An aspartate on a strand of the target, a DUF952 domain-containing protein, met the starting nanobody through both its backbone and its charged side chain. All complexes described here were modeled, and the binding outcomes were predicted from them rather than measured.

Target sequence: MLLHIISKSDLERAKASGEIAPPSLESEGFVHCSYPDQLLIPANQRFHGRSDLVALVLNPAAIAQPLVVEDSYGSGTSFPHVYGPIPMDAIDRVIDFQPEPDGSFVLPPALRDSSHPDPESS

Starting nanobody: EVQLLESGGGLVQPGGSLRLSCAASGRLSLDVGQAWFRQAPGKERELVSEILLSGRTNYADSVKGRFTISRDNSKNTLYLQMNSLKPEDTAVYYCNAEYLQDGEIRNYWGQGTLVTVSS

Predicted starting complex, target first:
Amino acid sequence: MLLHIISKSDLERAKASGEIAPPSLESEGFVHCSYPDQLLIPANQRFHGRSDLVALVLNPAAIAQPLVVEDSYGSGTSFPHVYGPIPMDAIDRVIDFQPEPDGSFVLPPALRDSSHPDPESS
Amino acid sequence: EVQLLESGGGLVQPGGSLRLSCAASGRLSLDVGQAWFRQAPGKERELVSEILLSGRTNYADSVKGRFTISRDNSKNTLYLQMNSLKPEDTAVYYCNAEYLQDGEIRNYWGQGTLVTVSS
């Protein structure tokens, strides 16, 4: 499950242009993505307190640009990076991504993936 | 403000077919998900089928191979083709759609259309 964090306003603009091309594409050359077990790292480092976000579930098969799993910053964790804009038809789901009252994020239930989605069994 | 209007329900014999329609009108914006749900008497509402933003589809196991969800974007209409109907398919069928409007994800439901499968 490949994920990307974006604001709701940027997603609305991407509808008009047909693609997701965040500022990192110009400044770093790639779109920042993550797997579910990594999502909270960028969420809490870069987006603390933001209440205007969604997490996009992406279909990698619909992404023609290179997907490179790499540790660009020497953090000890590799992240998936997409080297080009992501087309709108690569988006499977849009998941509301709200912080806790203290501004930190926890993993939304929709993204907890150890076994699939009988969500209330635990 | 979005309005969802279902049609196409009715009485049908086991083995029969029906096609449900759900026409969306009003202030339509970015469609982020569309689905059919159903609720049988005395039961909770359950997901029958959905179309993801990408156009990929999912089905409840109980309807796979018998039901087909589709959408006509030019008419803003969602369809459910129901074949090989069984008495256990008897329920009120609801259209559900989510839109990103004014910075919010908003959820809309139709009023429902009754499907009765009875000999």

Residues are numbered sequentially along each chain, not by an antibody scheme, which makes that aspartate Asp92. Each trial made one swap in the parent, the best binder design up to that point.

## Trial 1: Ser54Tyr

Ser54 in CDR2 lay against target Asp89 and hydrogen-bonded to Asp92 and the Ile91 backbone. The tyrosine variant was predicted to bind far more loosely than the parent and was dropped. It could not be placed reliably on the target, possibly because a ring did not fit where serine had.

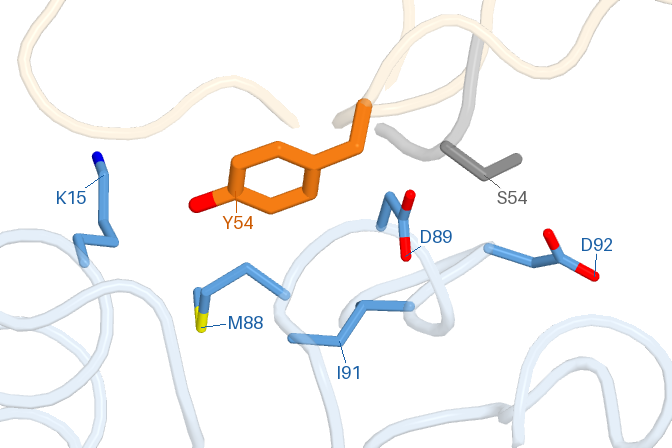
Ser54Tyr, with the old side chain in gray, the new one in orange, and target residues including Asp89, Ile91 and Asp92 in blue. Throughout, dashed lines are the polar contacts of just the one model drawn; the discussion ignores those that don't recur across predictions.

## Trial 2: Val32Leu

Val32 in CDR1 rested on target Val94. Relative to the parent, Val32Leu was predicted to bind far better, and it became the new parent. Leucine touched the same residue, so its modestly longer aliphatic side chain probably made an existing hydrophobic contact snugger.

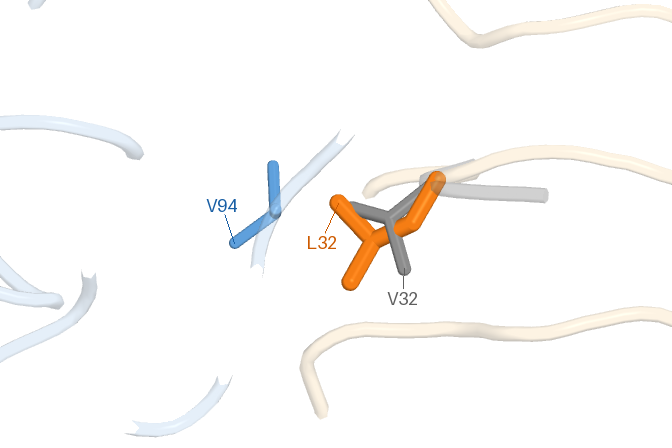
Val32Leu beside target Val94.

## Trial 3: Asp31Asn

Asp31 in CDR1 had no consistent contact with the target. The Asp31Asn swap was predicted to help binding and was kept. Asparagine also lacked a partner, although binder Arg56 gained a hydrogen bond to target Asn59. Removing a negative charge may have suited this acidic target, but the cause was uncertain.

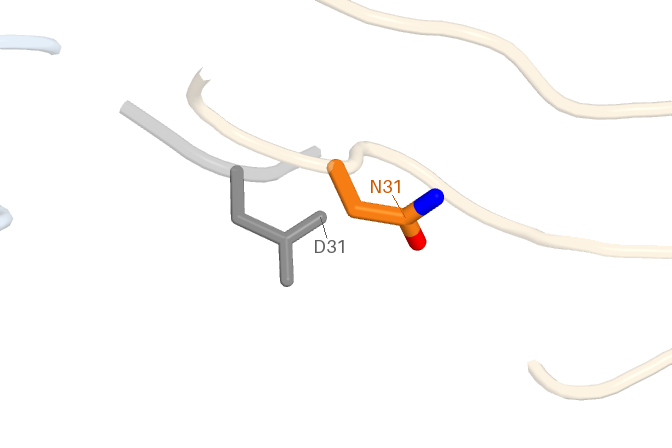
Asp31Asn, with no target residue near enough to draw.

## Trial 4: Gly103Ser

Gly103 in CDR3 grazed target Lys8 and Glu12. The serine variant was predicted to be on par with the parent, which was retained. A backbone hydrogen bond to Glu12 appeared, and binder Ile105 reached Lys8, with no evident net benefit.

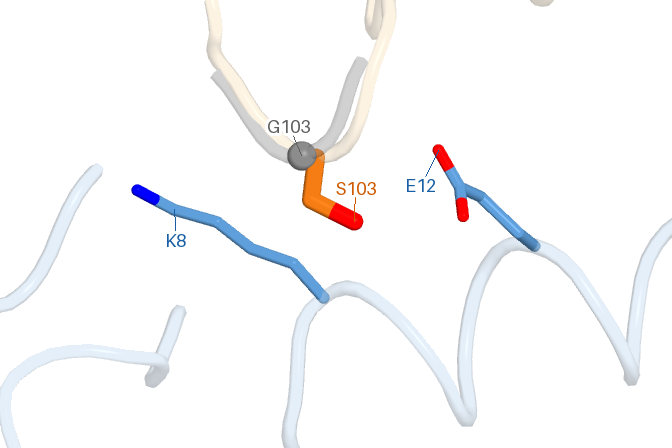
Gly103Ser with target Lys8 and Glu12.

## Trial 5: Leu28Thr

Leu28 in CDR1 had no regular partner on the target. Relative to the parent, Leu28Thr was expected to bind about equally and was not kept. Threonine likewise stayed out of the interface, which probably explained the tolerance, although binder Ile105 gained contact with target Lys8.

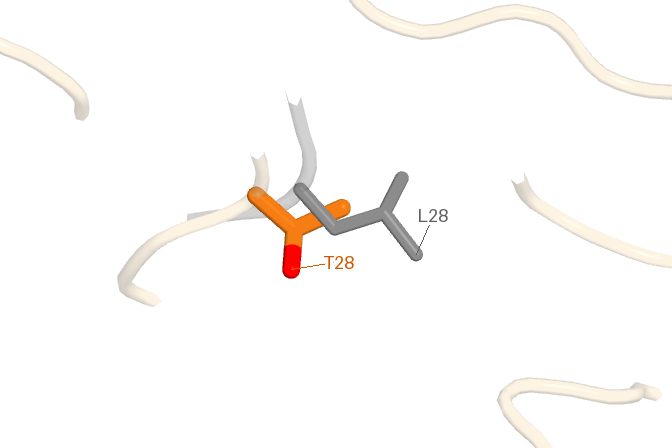
Leu28Thr, with no target residue in drawing range.

## Trial 6: Asn96Met

Asn96 in CDR3 only brushed target Pro119. The Asn96Met swap was neutral for predicted binding and was set aside. Methionine made no lasting contact, suggesting that the touch on the target's tail had mattered little.

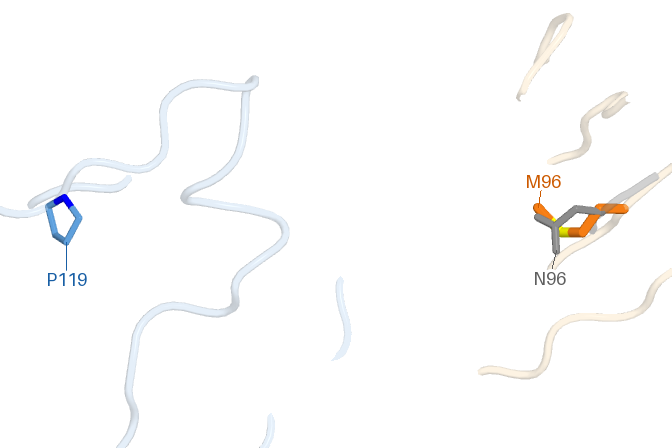
Asn96Met near target Pro119.

## Trial 7: Gln101Met

Gln101 in CDR3 did not steadily engage the target. The methionine variant roughly matched the parent in predicted affinity and was not adopted. Methionine found no partner either. The hydrogen bond from binder Arg56 to target Asn59 disappeared, so that bond probably contributed little.

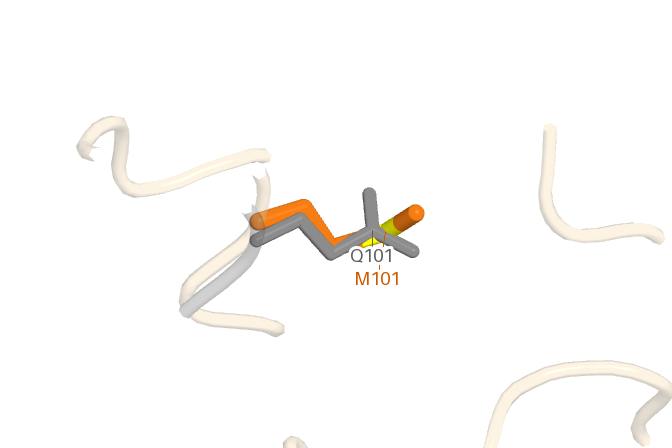
Gln101Met, with no target residue close enough to show.

## Trial 8: Leu53Phe

Leu53 in CDR2 sat against target Ile91 and formed a backbone-to-backbone hydrogen bond with Asp92. Relative to the parent, Leu53Phe was predicted to bind better and was carried forward. Phenylalanine preserved those contacts and also reached target Met88 and Val94, while binder Arg56 lost its hydrogen bond to target Asn59. The ring probably covered this hydrophobic patch more fully.

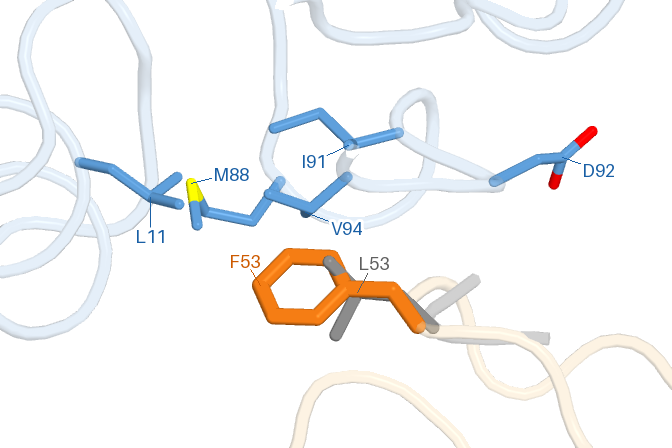
Leu53Phe among target Leu11, Met88, Ile91, Asp92 and Val94.

## Trial 9: Leu32Trp

Leu32 in CDR1 contacted target Val94. The Leu32Trp swap was predicted to hurt binding severely and was rejected. No dependable binding arrangement emerged. The space that accommodated leucine was probably too small for a rigid indole.

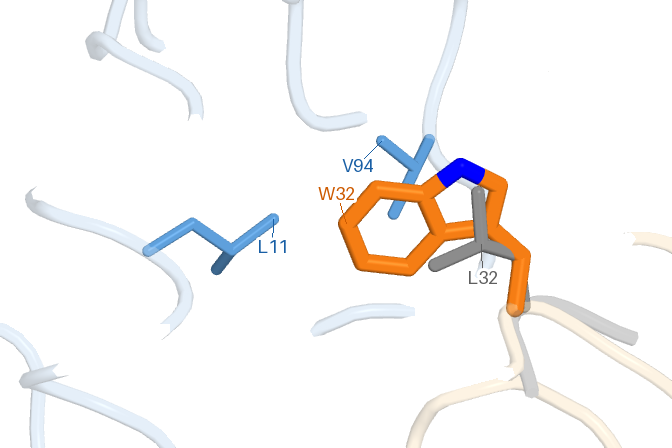
Leu32Trp with target Leu11 and Val94.

## Trial 10: Arg56Tyr

Arg56 in CDR2 lay along target Asn59 and formed a salt bridge with Asp92. Modeled binding of the tyrosine variant was far looser than the parent's, and it was discarded. Tyrosine merely skimmed Asn59 and, being uncharged, could not replace the salt bridge, whose loss was the likely cause.

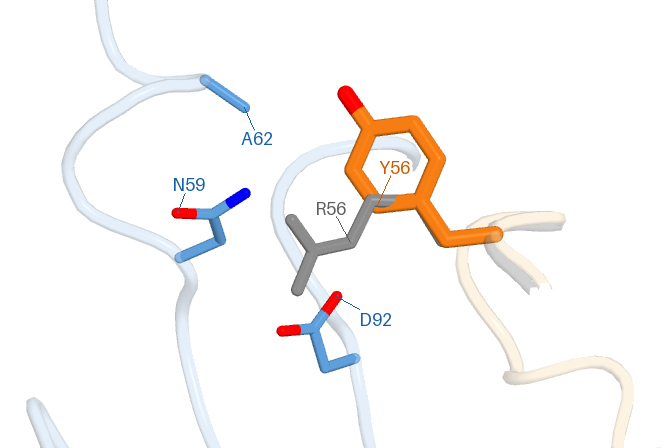
Arg56Tyr with target Asn59, Ala62 and Asp92.

## Trial 11: Leu30Ile

Leu30 in CDR1 leaned on Leu11 and Lys15 in a target helix. Relative to the parent, Leu30Ile was predicted to bind much the same and was not kept. Isoleucine retained Lys15 and traded Leu11 for Glu12, suggesting that this surface accepted either aliphatic shape.

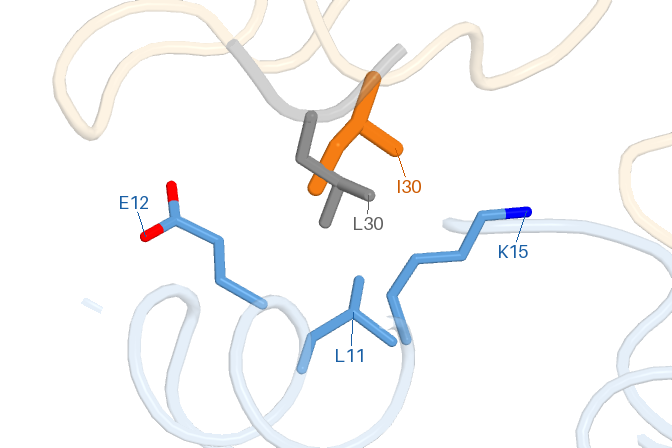
Leu30Ile beside target Leu11, Glu12 and Lys15.

## Trial 12: Leu52Tyr

Leu52 in CDR2 lay across target Asp92 and Arg93. The Leu52Tyr swap sharply reduced predicted binding and was dropped. Tyrosine touched the same residues, but the nanobody shifted on the target, perhaps to make room for the ring.

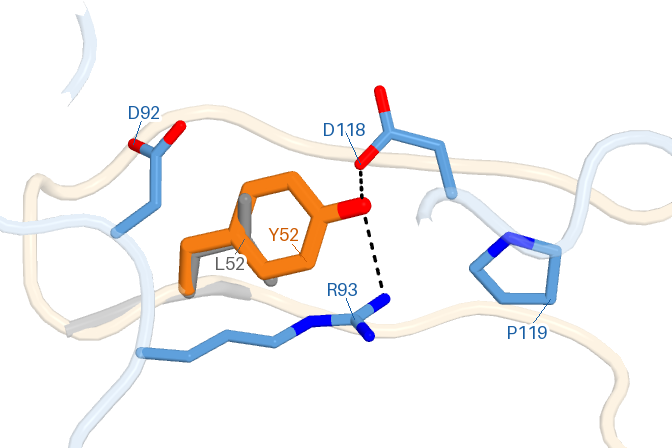
Leu52Tyr with target Asp92, Arg93, Asp118 and Pro119.

## Trial 13: Phe53Tyr

Phe53 in CDR2 covered target Met88, Ile91 and Val94, with its backbone bonded to that of Asp92. The tyrosine variant was predicted to bind far more weakly than the parent and was rejected. It lost Val94 while keeping the other contacts. The added hydroxyl probably fitted poorly in a nonpolar patch, where shedding its water would be costly.

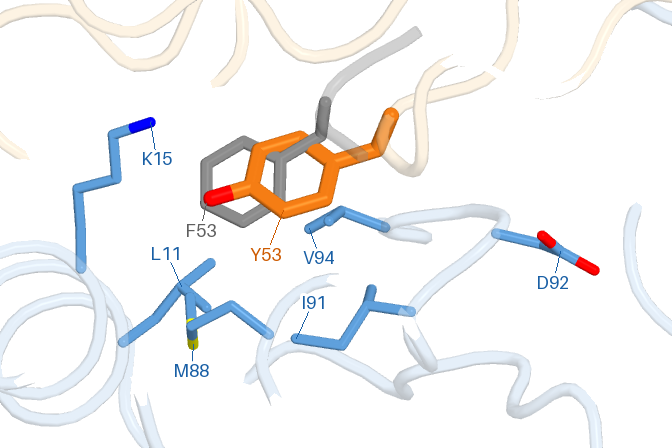
Phe53Tyr among target residues including Met88, Ile91, Asp92 and Val94.

## Trial 14: Gly103Thr

In this parent, Gly103 in CDR3 made a backbone hydrogen bond to target Lys8. By comparison, Gly103Thr was expected to bind about as well, and the parent stood. The bond persisted, as it needed no particular binder side chain. Binder Phe37 gained contact with target Pro119, while binder Arg45 formed a salt bridge with target Glu120 and binder Trp109 lay against it, apparently adding little.

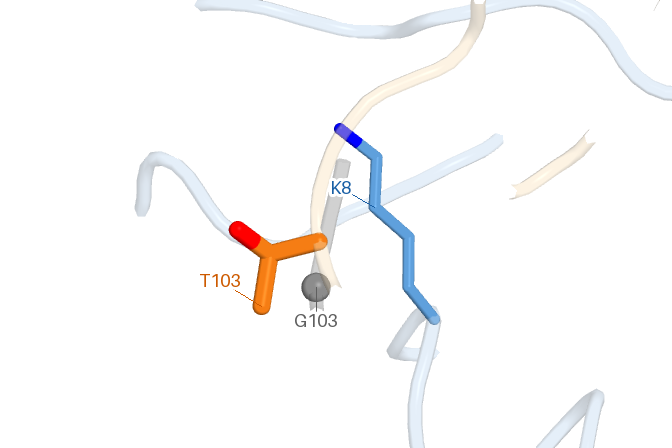
Gly103Thr beside target Lys8.

## Trial 15: Leu52His

Leu52 in CDR2 still rested on target Asp92 and Arg93. The Leu52His swap was predicted to hurt binding greatly and was discarded. Histidine kept those neighbors, but the nanobody moved and its Glu50 lost a salt bridge with target Arg93. Binder Ser54 gained a backbone bond with Asp92 but left target Asp89, and binder Arg56 left target Asn59. Like tyrosine, histidine seemed to disturb the seating of CDR2.

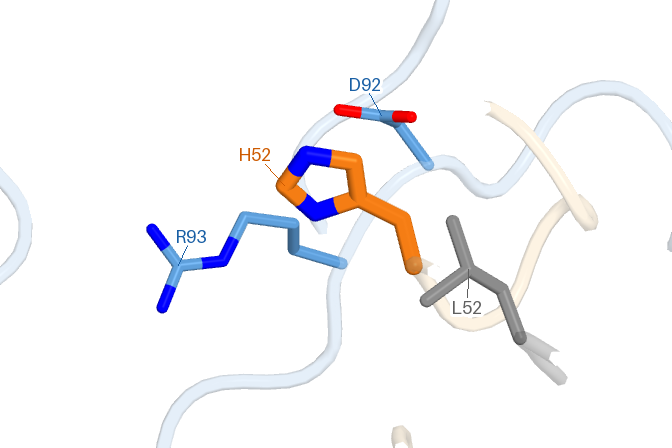
Leu52His with target Asp92 and Arg93.

## Trial 16: Ser54Lys

Ser54 in CDR2 nestled against target Asp89 and Asp92, hydrogen-bonding to Asp92 and the Ile91 backbone. The lysine variant had far lower predicted affinity than the parent and was dropped. Lysine touched target Met88 and Asp89 but lost the hydrogen bonds. Despite the acidic surroundings, a compact fit probably mattered more than positive charge.

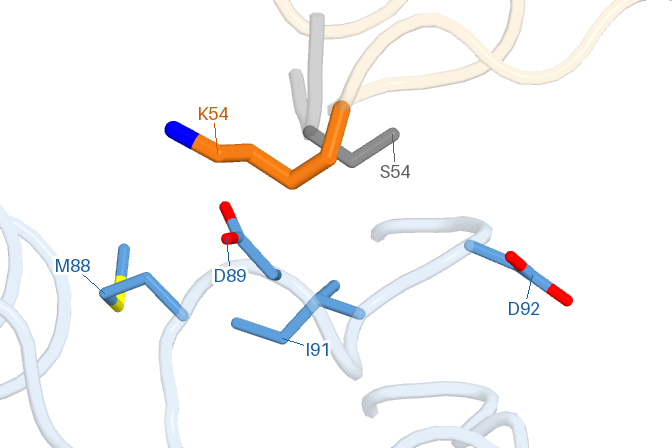
Ser54Lys with target Met88, Asp89, Ile91 and Asp92.

## Trial 17: Leu100Asn

Leu100 in CDR3 lay against target Lys8 and Glu12. Relative to the parent, Leu100Asn was predicted to bind far worse and was rejected. Asparagine replaced that packing with a hydrogen bond to Glu12, while binder Leu30 and Leu47 reached target Glu12 and His116, respectively. These gains probably could not offset losing nonpolar contact along the lysine and glutamate side chains.

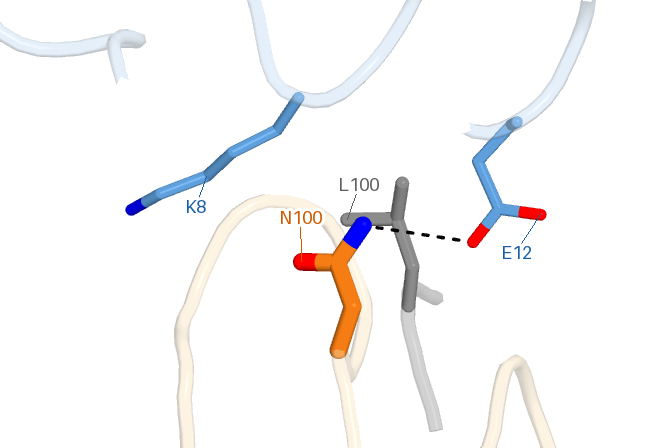
Leu100Asn beside target Lys8 and Glu12.

## Trial 18: Phe53Val

Phe53 in CDR2 spanned target Met88, Ile91 and Val94. The Phe53Val swap greatly weakened predicted binding and was not kept. Valine touched Ile91 and Asp92 and held the backbone bond to Asp92, but Met88 and Val94 were lost and the nanobody shifted. It was probably too short to bridge the patch.

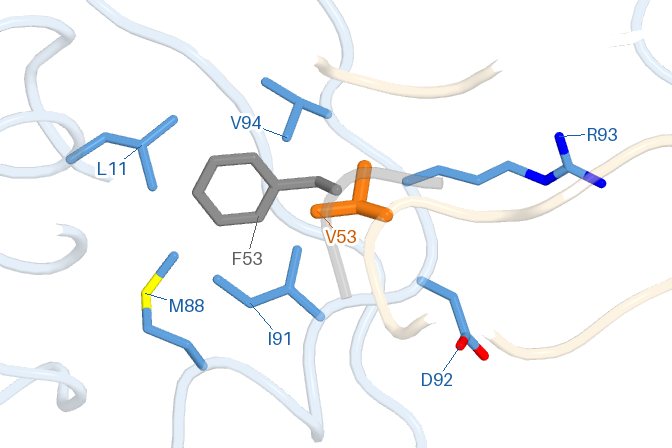
Phe53Val among target residues including Met88, Ile91, Asp92 and Val94.

## The best design and the target's preferences

The best design combined Val32Leu, Asp31Asn and Leu53Phe. It was predicted to bind far better than the starting nanobody, with a confidently modeled interface.

Final sequence: EVQLLESGGGLVQPGGSLRLSCAASGRLSLNLGQAWFRQAPGKERELVSEILFSGRTNYADSVKGRFTISRDNSKNTLYLQMNSLKPEDTAVYYCNAEYLQDGEIRNYWGQGTLVTVSS

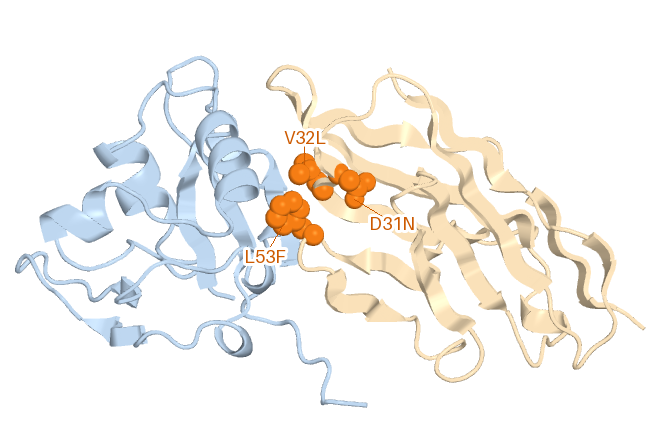
The final complex, with the target in pale blue, the binder in pale orange and the changed side chains as orange spheres.

The predictions favored well-fitted hydrophobic side chains: binder Leu32 on target Val94, and binder Phe53 across target Met88, Ile91 and Val94. Around target Asp92 and Arg93, they favored a CDR2 with aliphatic Leu52, small hydrogen-bonding Ser54 and positive Arg56. Binder Glu50 paired with Arg93 but was never varied. Against the target helix, nonpolar Leu100 was preferred, with leucine or isoleucine at binder position 30. Neutral asparagine was favored over aspartate at position 31.

On the binder, the predictions argued against tryptophan at 32, polar rings at 52, a hydroxylated ring or short side chain at 53, large residues at 54, loss of the salt bridge at 56 and a small polar residue at 100. The swaps at 28, 96, 101 and 103 offered no predicted advantage, even when they added contacts.